Scientist: The surface this nanobody covers is a mostly helical patch on a DUF7344 domain-containing protein from Natronoarchaeum.

The target sequence is: MSVTRFADDRALSEATLTSVVDPRRRAVLAALQGEQTVVDRRDLAAKVAAVENDAAPAAVEADAVDDVLLTLHHVHLPKLDDAGYLTYDTEENEIEPRTADVGEPPLLAEF

The starting binder is: DVQLVESGGGLVQAGGSLGLSCAASGTFTDRTIVGWYRQAPGKQREMVATSGSRSPPFYADSAKGRFTISRDNAKNTVYLQMNSLKPEDTAVYYCNYVLLLSTGGTERYWGQGTQVTVSS

Predicted complex (target, then binder):
């Protein structure tokens, strides 16, 4: 039994729940499922936009990708980084999934 | 229901500099993205620069190295310093305010715009 884990578990649990209620953040986690290497920010935005538009990535308009990219950069990637799902490198514009959590994120269905 | 008032636009010679400001009636918080877009006649409105609380500013390629966005959260004001201006920078510049809702959606607000004209 670890006191340190209790504090970390509480912070992670609250940040985790807040992170997965947003449909776009859920789409990000789904797009990263199974990824073992770094992912380019623009590539991730294209995958998310494709999922949101029920389209192949090649069929998604650049403006739609740019809109997703904006909110990923300023909001969603920082929140998912804080929650421990990924590491967001803003200098290289890369995302590194954290394998233990990204493949099977907690779902609200546990209720 | 956020109101945005841009100022600082005007006529400037190519190679010159101009500073824009935008005062917002809404509070700038860690859930606020503010920025500048521009629209030249007959063209689509395009992003120039955006600022949030968590990540570095996001710049369009055309603005990198020449423009600097900054914000003053105490004054609810966002700024755009434009250097090395070119005639193709001529456009109406719009302030944009994006509020991230707790439900996960967004609300976007726009100013009336301020004209920037760069003469050759």
């Amino acid at each position: 039994m670890s006191v340190t884990r209790f504090a970390d578990d509480r912070a992670l649990s609250e940040a985790t729940l807040t992170s997965v209620v947003d449909p776009r953040r859920r789409a990000v986690l789904a797009a990263l499922q199974g990824e073992q290497t770094v992912v380019d920010r623009r590539d991730l935005a294209a995958k998310v936009a494709a999922v949101e538009n029920d389209a192949a990535p090649a069929a998604v308009e650049a403006d739609a990708v740019d809109d997703v990219l904006l909110t990923l950069h300023h909001v969603h990637l920082p929140k998912l980084d804080d929650a421990g799902y990924l590491t967001y490198d803003t200098e290289e514009n890369e995302i590194e999934p954290r394998t233990a959590d990204v493949g099977e994120p907690p779902l609200l269905a546990e209720f | 229901d956020v109101q945005l008032v841009e100022s600082g636009g005007g006529l400037v010679q190519a190679g010159g500099s101009l500073g824009l400001s935008c005062a917002a009636s809404g509070t700038f918080t860690d859930r606020t993205i503010v920025g500048w877009y521009r629209q030249a006649p007959g063209k689509q409105r395009e992003m120039v620069a955006t600022s949030g609380s968590r990540s570095p500013p996001f710049y369009a390629d055309s603005a990198k190295g020449r423009f600097t966005i900054s914000r003053d959260n105490a004054k609810n004001t966002v700024y755009l310093q434009m250097n090395s201006l070119k005639p193709e920078d001529t456009a109406v510049y719009y302030c944009n305010y994006v509020l991230l809702l707790s439900t996960g959606g967004t609300e976007r607000y726009w100013g009336q715009g301020t004209q920037v004209t760069v003469s050759s």

What holds them together?

Colleague: Every structure and binding outcome here is computed, not measured. Binder I33, T50 and G52 gather around target H74, while binder S55, P56 and F58 meet target H73. Binder L100 rests on target V75, and binder R54 and R108 form salt bridges with target D82 and D67, respectively.

Scientist: Call the best design so far the incumbent, with each variant built from it and compared with it. What do P57L and R108Y do?

Colleague: The variant is predicted to bind far worse. Binder P57 only grazes target H73, but tyrosine at 108 cannot keep the salt bridge to target D67. That loss may matter, though no reliable pose emerges.

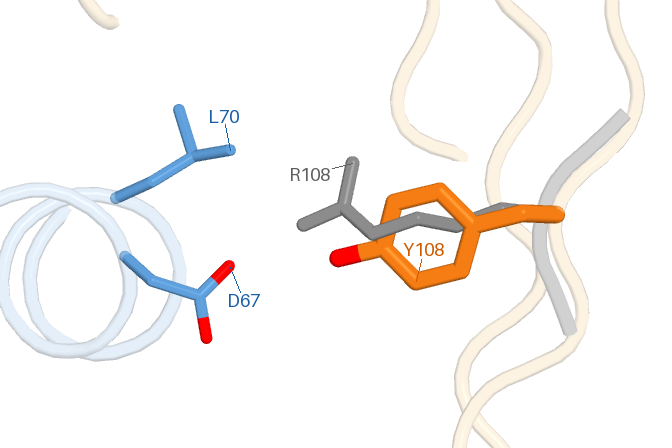
R108Y overlaid on the earlier pose near target D67 and L70, with the old side chain gray, the new one orange and target residues blue. Here and below, any dashes link polar atoms that lie close in one sampled model; some don't hold up in repeat predictions, and the text doesn't count them.

Scientist: What about I33N, F58Q and R108F?

Colleague: The modelled interaction gets much weaker. Two hydrophobic contacts turn polar and the charge facing target D67 disappears. With no dependable pose, any of these could be responsible.

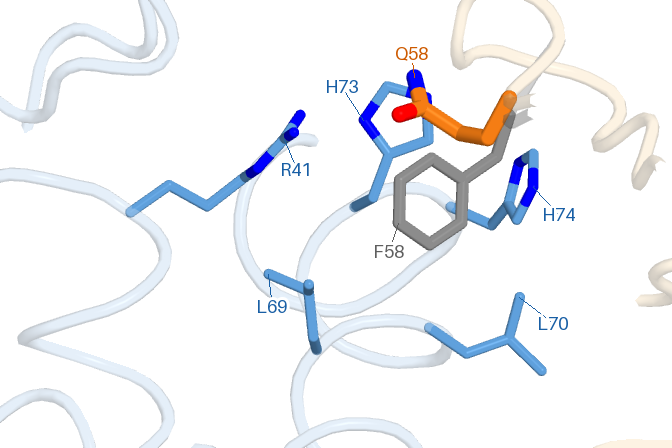
F58Q overlaid on the earlier pose near target R41, L69 and H73.

Scientist: And I33G with S55A?

Colleague: Predicted binding is far worse, and the placement is uncertain. Glycine removes the side chain lying against target H74 and V75, while alanine lacks the hydroxyl for bonding to the backbone of target H73.

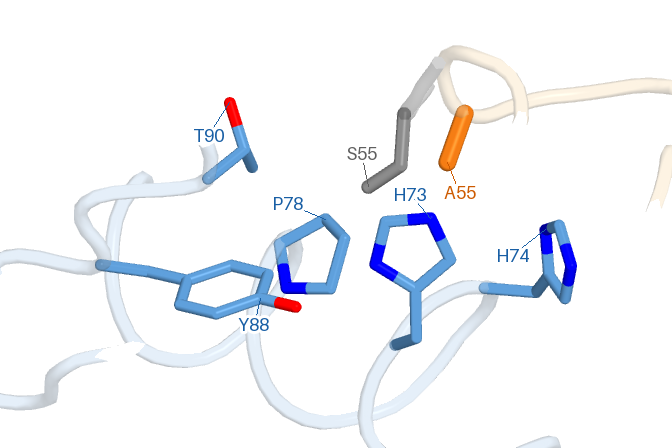
S55A beside target H73, H74 and P78.

Scientist: How do T50F, F58Q, G104N and R108K fare?

Colleague: This variant is predicted to bind worse. In a shifted pose, binder Q58 hydrogen-bonds to target R41, binder N104 bonds to target D22 and H76, and binder K108 keeps the salt bridge. However, binder F50 lacks threonine's hydrogen bond to target H74, and binder L100 leaves target V75. Those losses may outweigh the gains.

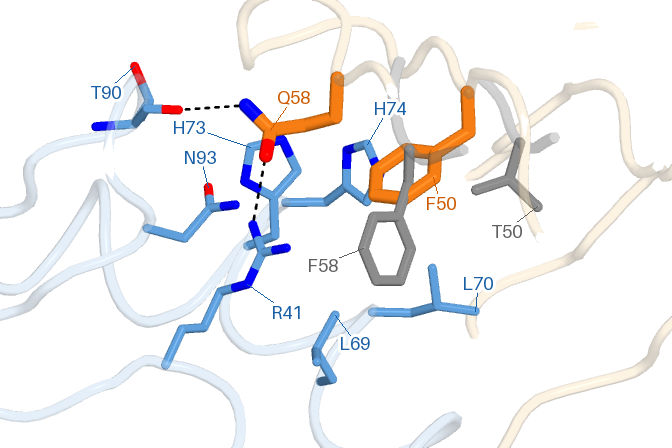
F58Q and T50F near target R41, L70, H73 and H74.

Scientist: Take T50I, F58L, G104S and R108P.

Colleague: The modelled interaction becomes far weaker. No pose is trustworthy, but isoleucine cannot supply threonine's hydrogen bond to target H74, nor proline a charge for target D67.

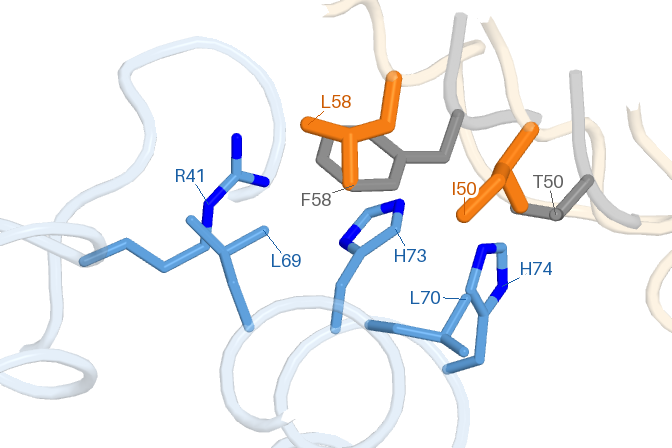
F58L and T50I near target L69, L70, H73 and H74.

Scientist: What happens with I33E, R54K and P56H?

Colleague: Binding is predicted to be much worse, with no settled pose. Plausibly a charge is unwelcome where isoleucine meets target H74 and V75, or the binder loop misses proline's rigidity.

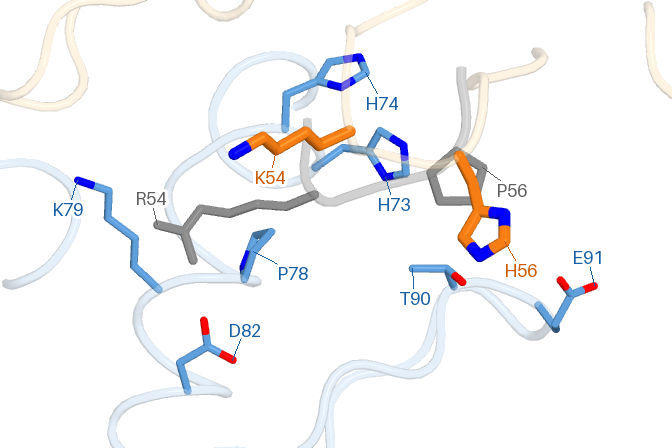
P56H and R54K near target H73, D82 and T90.

Scientist: And T50Y with L100G?

Colleague: The pair is predicted to bind far worse. Tyrosine may crowd target L70 and H74, and glycine gives up the side chain touching target V75, but the geometry is unresolved.

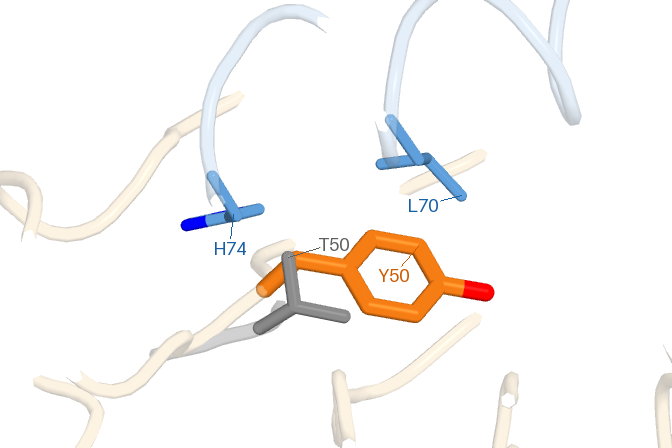
T50Y beside target L70 and H74.

Scientist: What of T50Q and S51T?

Colleague: The modelled interaction weakens, leaving no clear pose. Binder S51 hardly reaches the target, so suspicion falls on position 50, where glutamine may be too long to reproduce the bond to target H74.

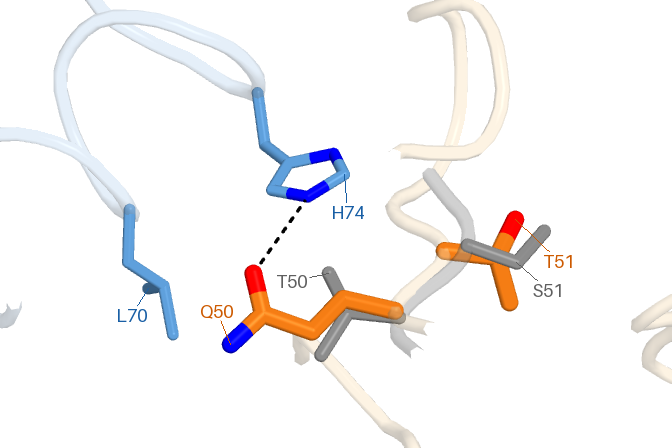
T50Q and S51T beside target L70 and H74.

Scientist: Suppose the changes are T50I, R54G and F58R.

Colleague: Far worse binding is predicted. The side chains bonding to target H74 and D82 both go, and a positive charge replaces the ring beside target R41. Repulsion is plausible, though there is no firm pose to show it.

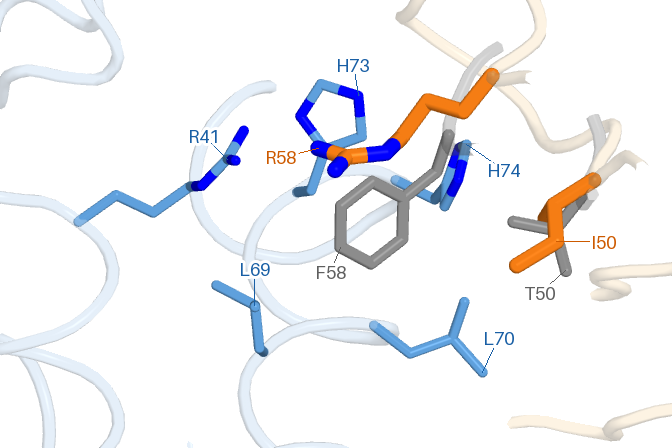
F58R and T50I near target R41, L70 and H74.

Scientist: How about I33H, L100K and R108I?

Colleague: That variant is predicted to bind worse, and it docks differently. Binder H33 hydrogen-bonds to target E94, binder K100 pairs with target D40 and E94, and binder I108 touches target T37. These contacts apparently do not make up for the original ones.

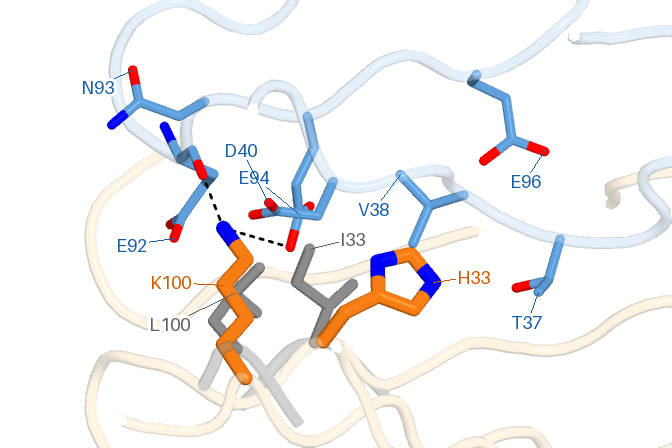
I33H and L100K near target V38, D40 and E94, with the old binder overlaid on the new pose.

Scientist: What do G104T and G105T do?

Colleague: The modelled interaction gets stronger, making this the incumbent. Binder G104 only brushes target D22, whereas T104 rests on target P23; binder T105 makes no lasting contact. Binder M47 gains target L69, binder Y59 bonds through its backbone to target R41, and binder S55 switches from target H73 to H74. The threonines may steady the CDR3 loop. The salt bridge to target D82 is lost, so it seems dispensable.

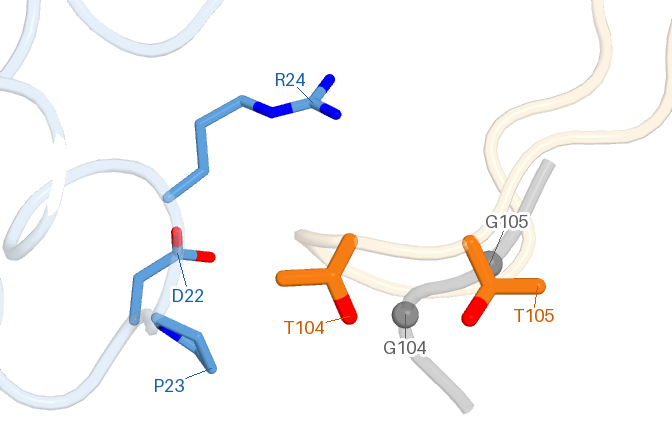
G104T and G105T near target D22, P23 and R24, with the old binder overlaid on the new pose.

Scientist: And T104P, T106L and R108K?

Colleague: Predicted binding is about the same, so the incumbent stays. Binder L106 settles against target T71 while binder P104 loses target P23, perhaps an even trade. Lysine preserves the bridge to target D67.

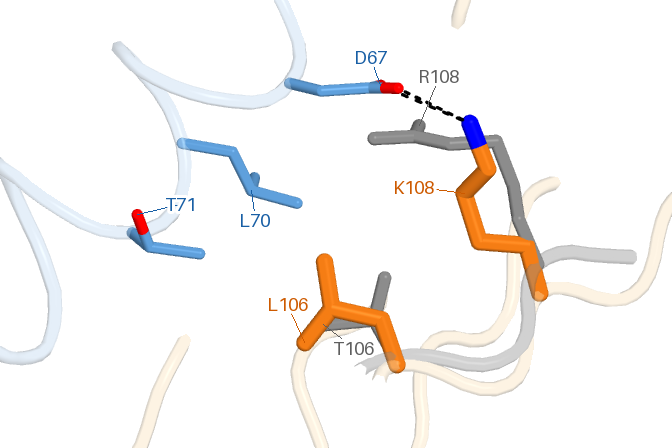
R108K and T106L near target D67, L70 and T71.

Scientist: What comes of S51T, F58R, Y59Q and R108H?

Colleague: A weaker modelled interaction. The pose shifts, and binder R58 sits near target R41 and R42, which probably repel it. Binder Q59 loses the backbone bond to target R41, and binder H108 offers target D67 a hydrogen bond in place of a salt bridge.

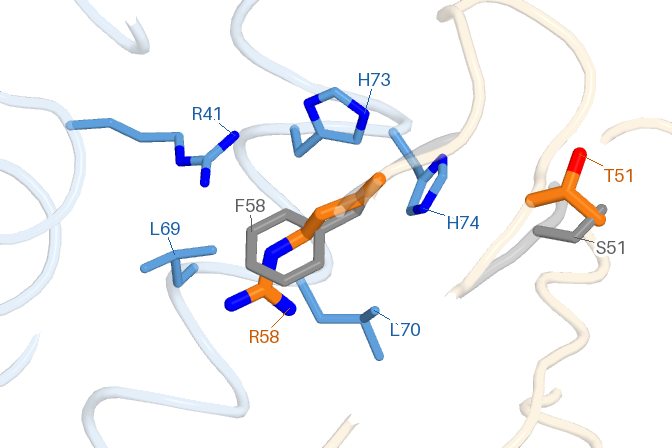
F58R and S51T near target R41, H73 and H74.

Scientist: Consider S55Y with F58E.

Colleague: It is predicted to bind much worse, without a credible pose. The serine bonding to target H74 becomes bulky, and glutamate, although opposite in charge to target R41, probably replaces the ring poorly against target L69 and H73.

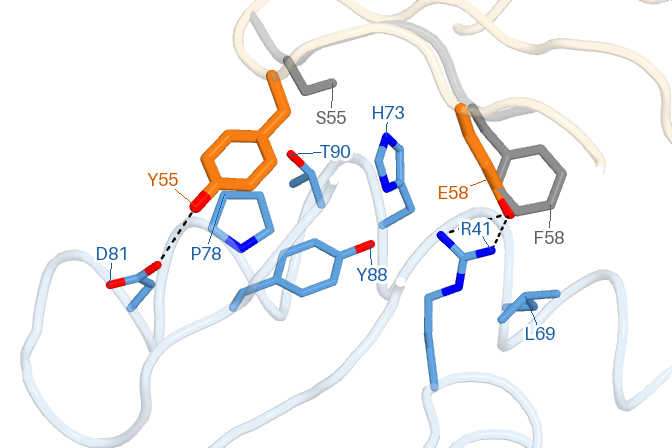
F58E and S55Y near target R41, L69, H73 and P78.

Scientist: How do R54L, F58M and T103S fare?

Colleague: They are predicted to improve binding, and all carry forward. Binder R54 has no stable partner in the incumbent, whereas L54 lies against target P78 and K79, plausibly helped by bringing no positive charge near that lysine. As the pose shifts, binder M58 touches target L70 and H73, and binder S103 trades a hydrogen bond to target D22 for contact with target P23. Binder G52 also regains its backbone bond to target H74. No single change can take the credit.

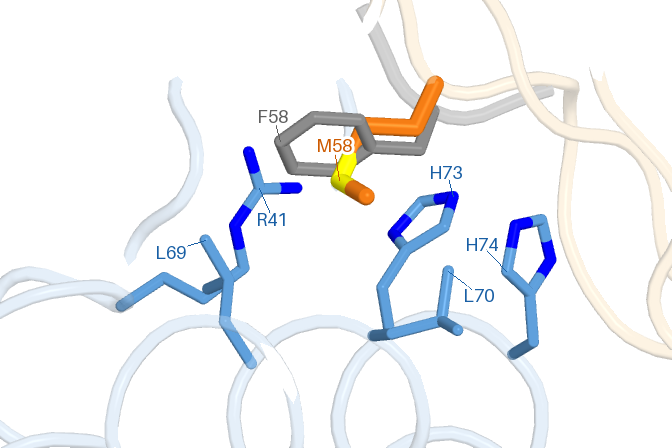
F58M near target R41, L69, L70 and H73.

Scientist: What about S55K and T104Y?

Colleague: The modelled interaction gets weaker. Binder position 104 moves from target R24, its partner in the new incumbent, to target P23 and E52. Meanwhile binder K55 loses target H73, and the contacts with target K79 and V75 lapse, which may account for the decline.

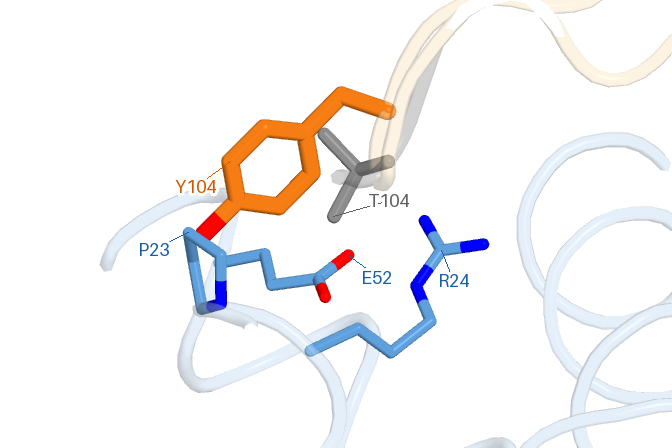
T104Y near target P23, R24 and E52.

Scientist: And L54I, S55A and M58L?

Colleague: Predicted binding is essentially unchanged, and the incumbent stands. Binder I54 still meets target P78, binder A55 touches target H73 without the hydrogen bond, and binder L58 covers target L69 and H73. Similar hydrophobic side chains seem acceptable here.

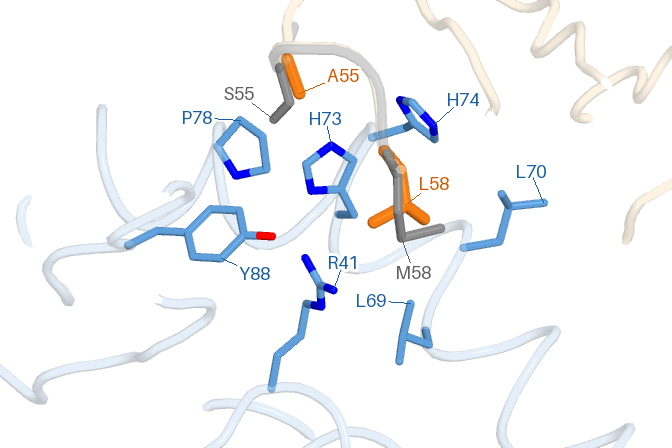
M58L and S55A near target L69, L70 and H73.

Scientist: What follows from I33Y, T104W and R108M?

Colleague: The variant is predicted to bind far worse. Binder Y33 keeps isoleucine's current partners, target L70 and H74, and binder W104 spreads over target D22, P23 and R24. Binder M108 touches target D67 but cannot pair with its charge, a likely cost, although the bulky rings may contribute too.

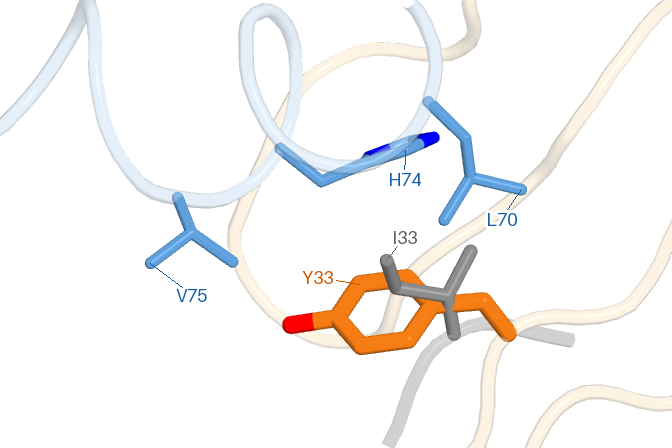
I33Y beside target L70, H74 and V75.

Scientist: How about T29N, S55G, E107R and R108K?

Colleague: The modelled interaction strengthens, and this becomes the incumbent. Binder N29, G55 and R107 have no persistent target partners, and binder K108 retains the bridge to target D67. Binder M58 adds target R41 and L69, while the serine's bond to target H73 and the contact with target V75 vanish. The contacts do not clearly explain the gain.

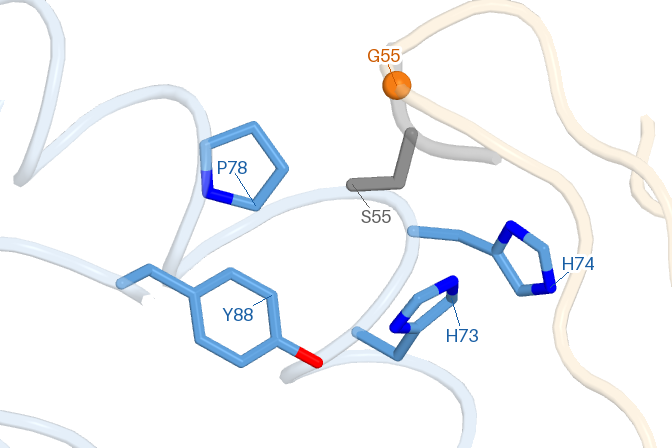
S55G near target H73, H74 and P78.

Scientist: Which design is best overall?

Colleague: That one, which is predicted to bind far better than the start and has a confidently modelled interface. It carries T29N, R54L, S55G, F58M, T103S, G104T, G105T, E107R and R108K.

Its sequence is: DVQLVESGGGLVQAGGSLGLSCAASGTFNDRTIVGWYRQAPGKQREMVATSGSLGPPMYADSAKGRFTISRDNAKNTVYLQMNSLKPEDTAVYYCNYVLLLSSTTTRKYWGQGTQVTVSS

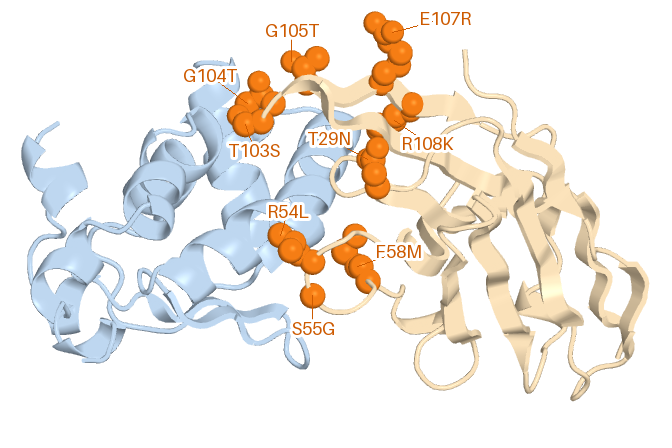
The final complex, with the target pale blue, the binder pale orange and side chains that differ from the start as orange spheres.

Scientist: So what does this target want from a binder?

Colleague: The predictions favor compact packing around target L70, H73 and H74. That means hydrophobic I33 and V98 on the binder, a small hydrogen-bonding T50, and backbone bonds from binder G52 and P56. Every variant replacing binder I33 or T50 is predicted to bind worse, though always alongside other changes, so these preferences are inferences.

They also favor a hydrophobic side chain such as methionine at binder 58, leucine or isoleucine at binder 54 against target P78, and arginine or lysine at binder 108 for target D67. At the edge, small polar residues fit: binder S103 ends up bonding to target D22 and H76, and binder T104 rests on target R24.

The things to avoid, by these predictions, are either charge at binder 58, bulk at binder 50 or 55, and losing the positive charge at binder 108.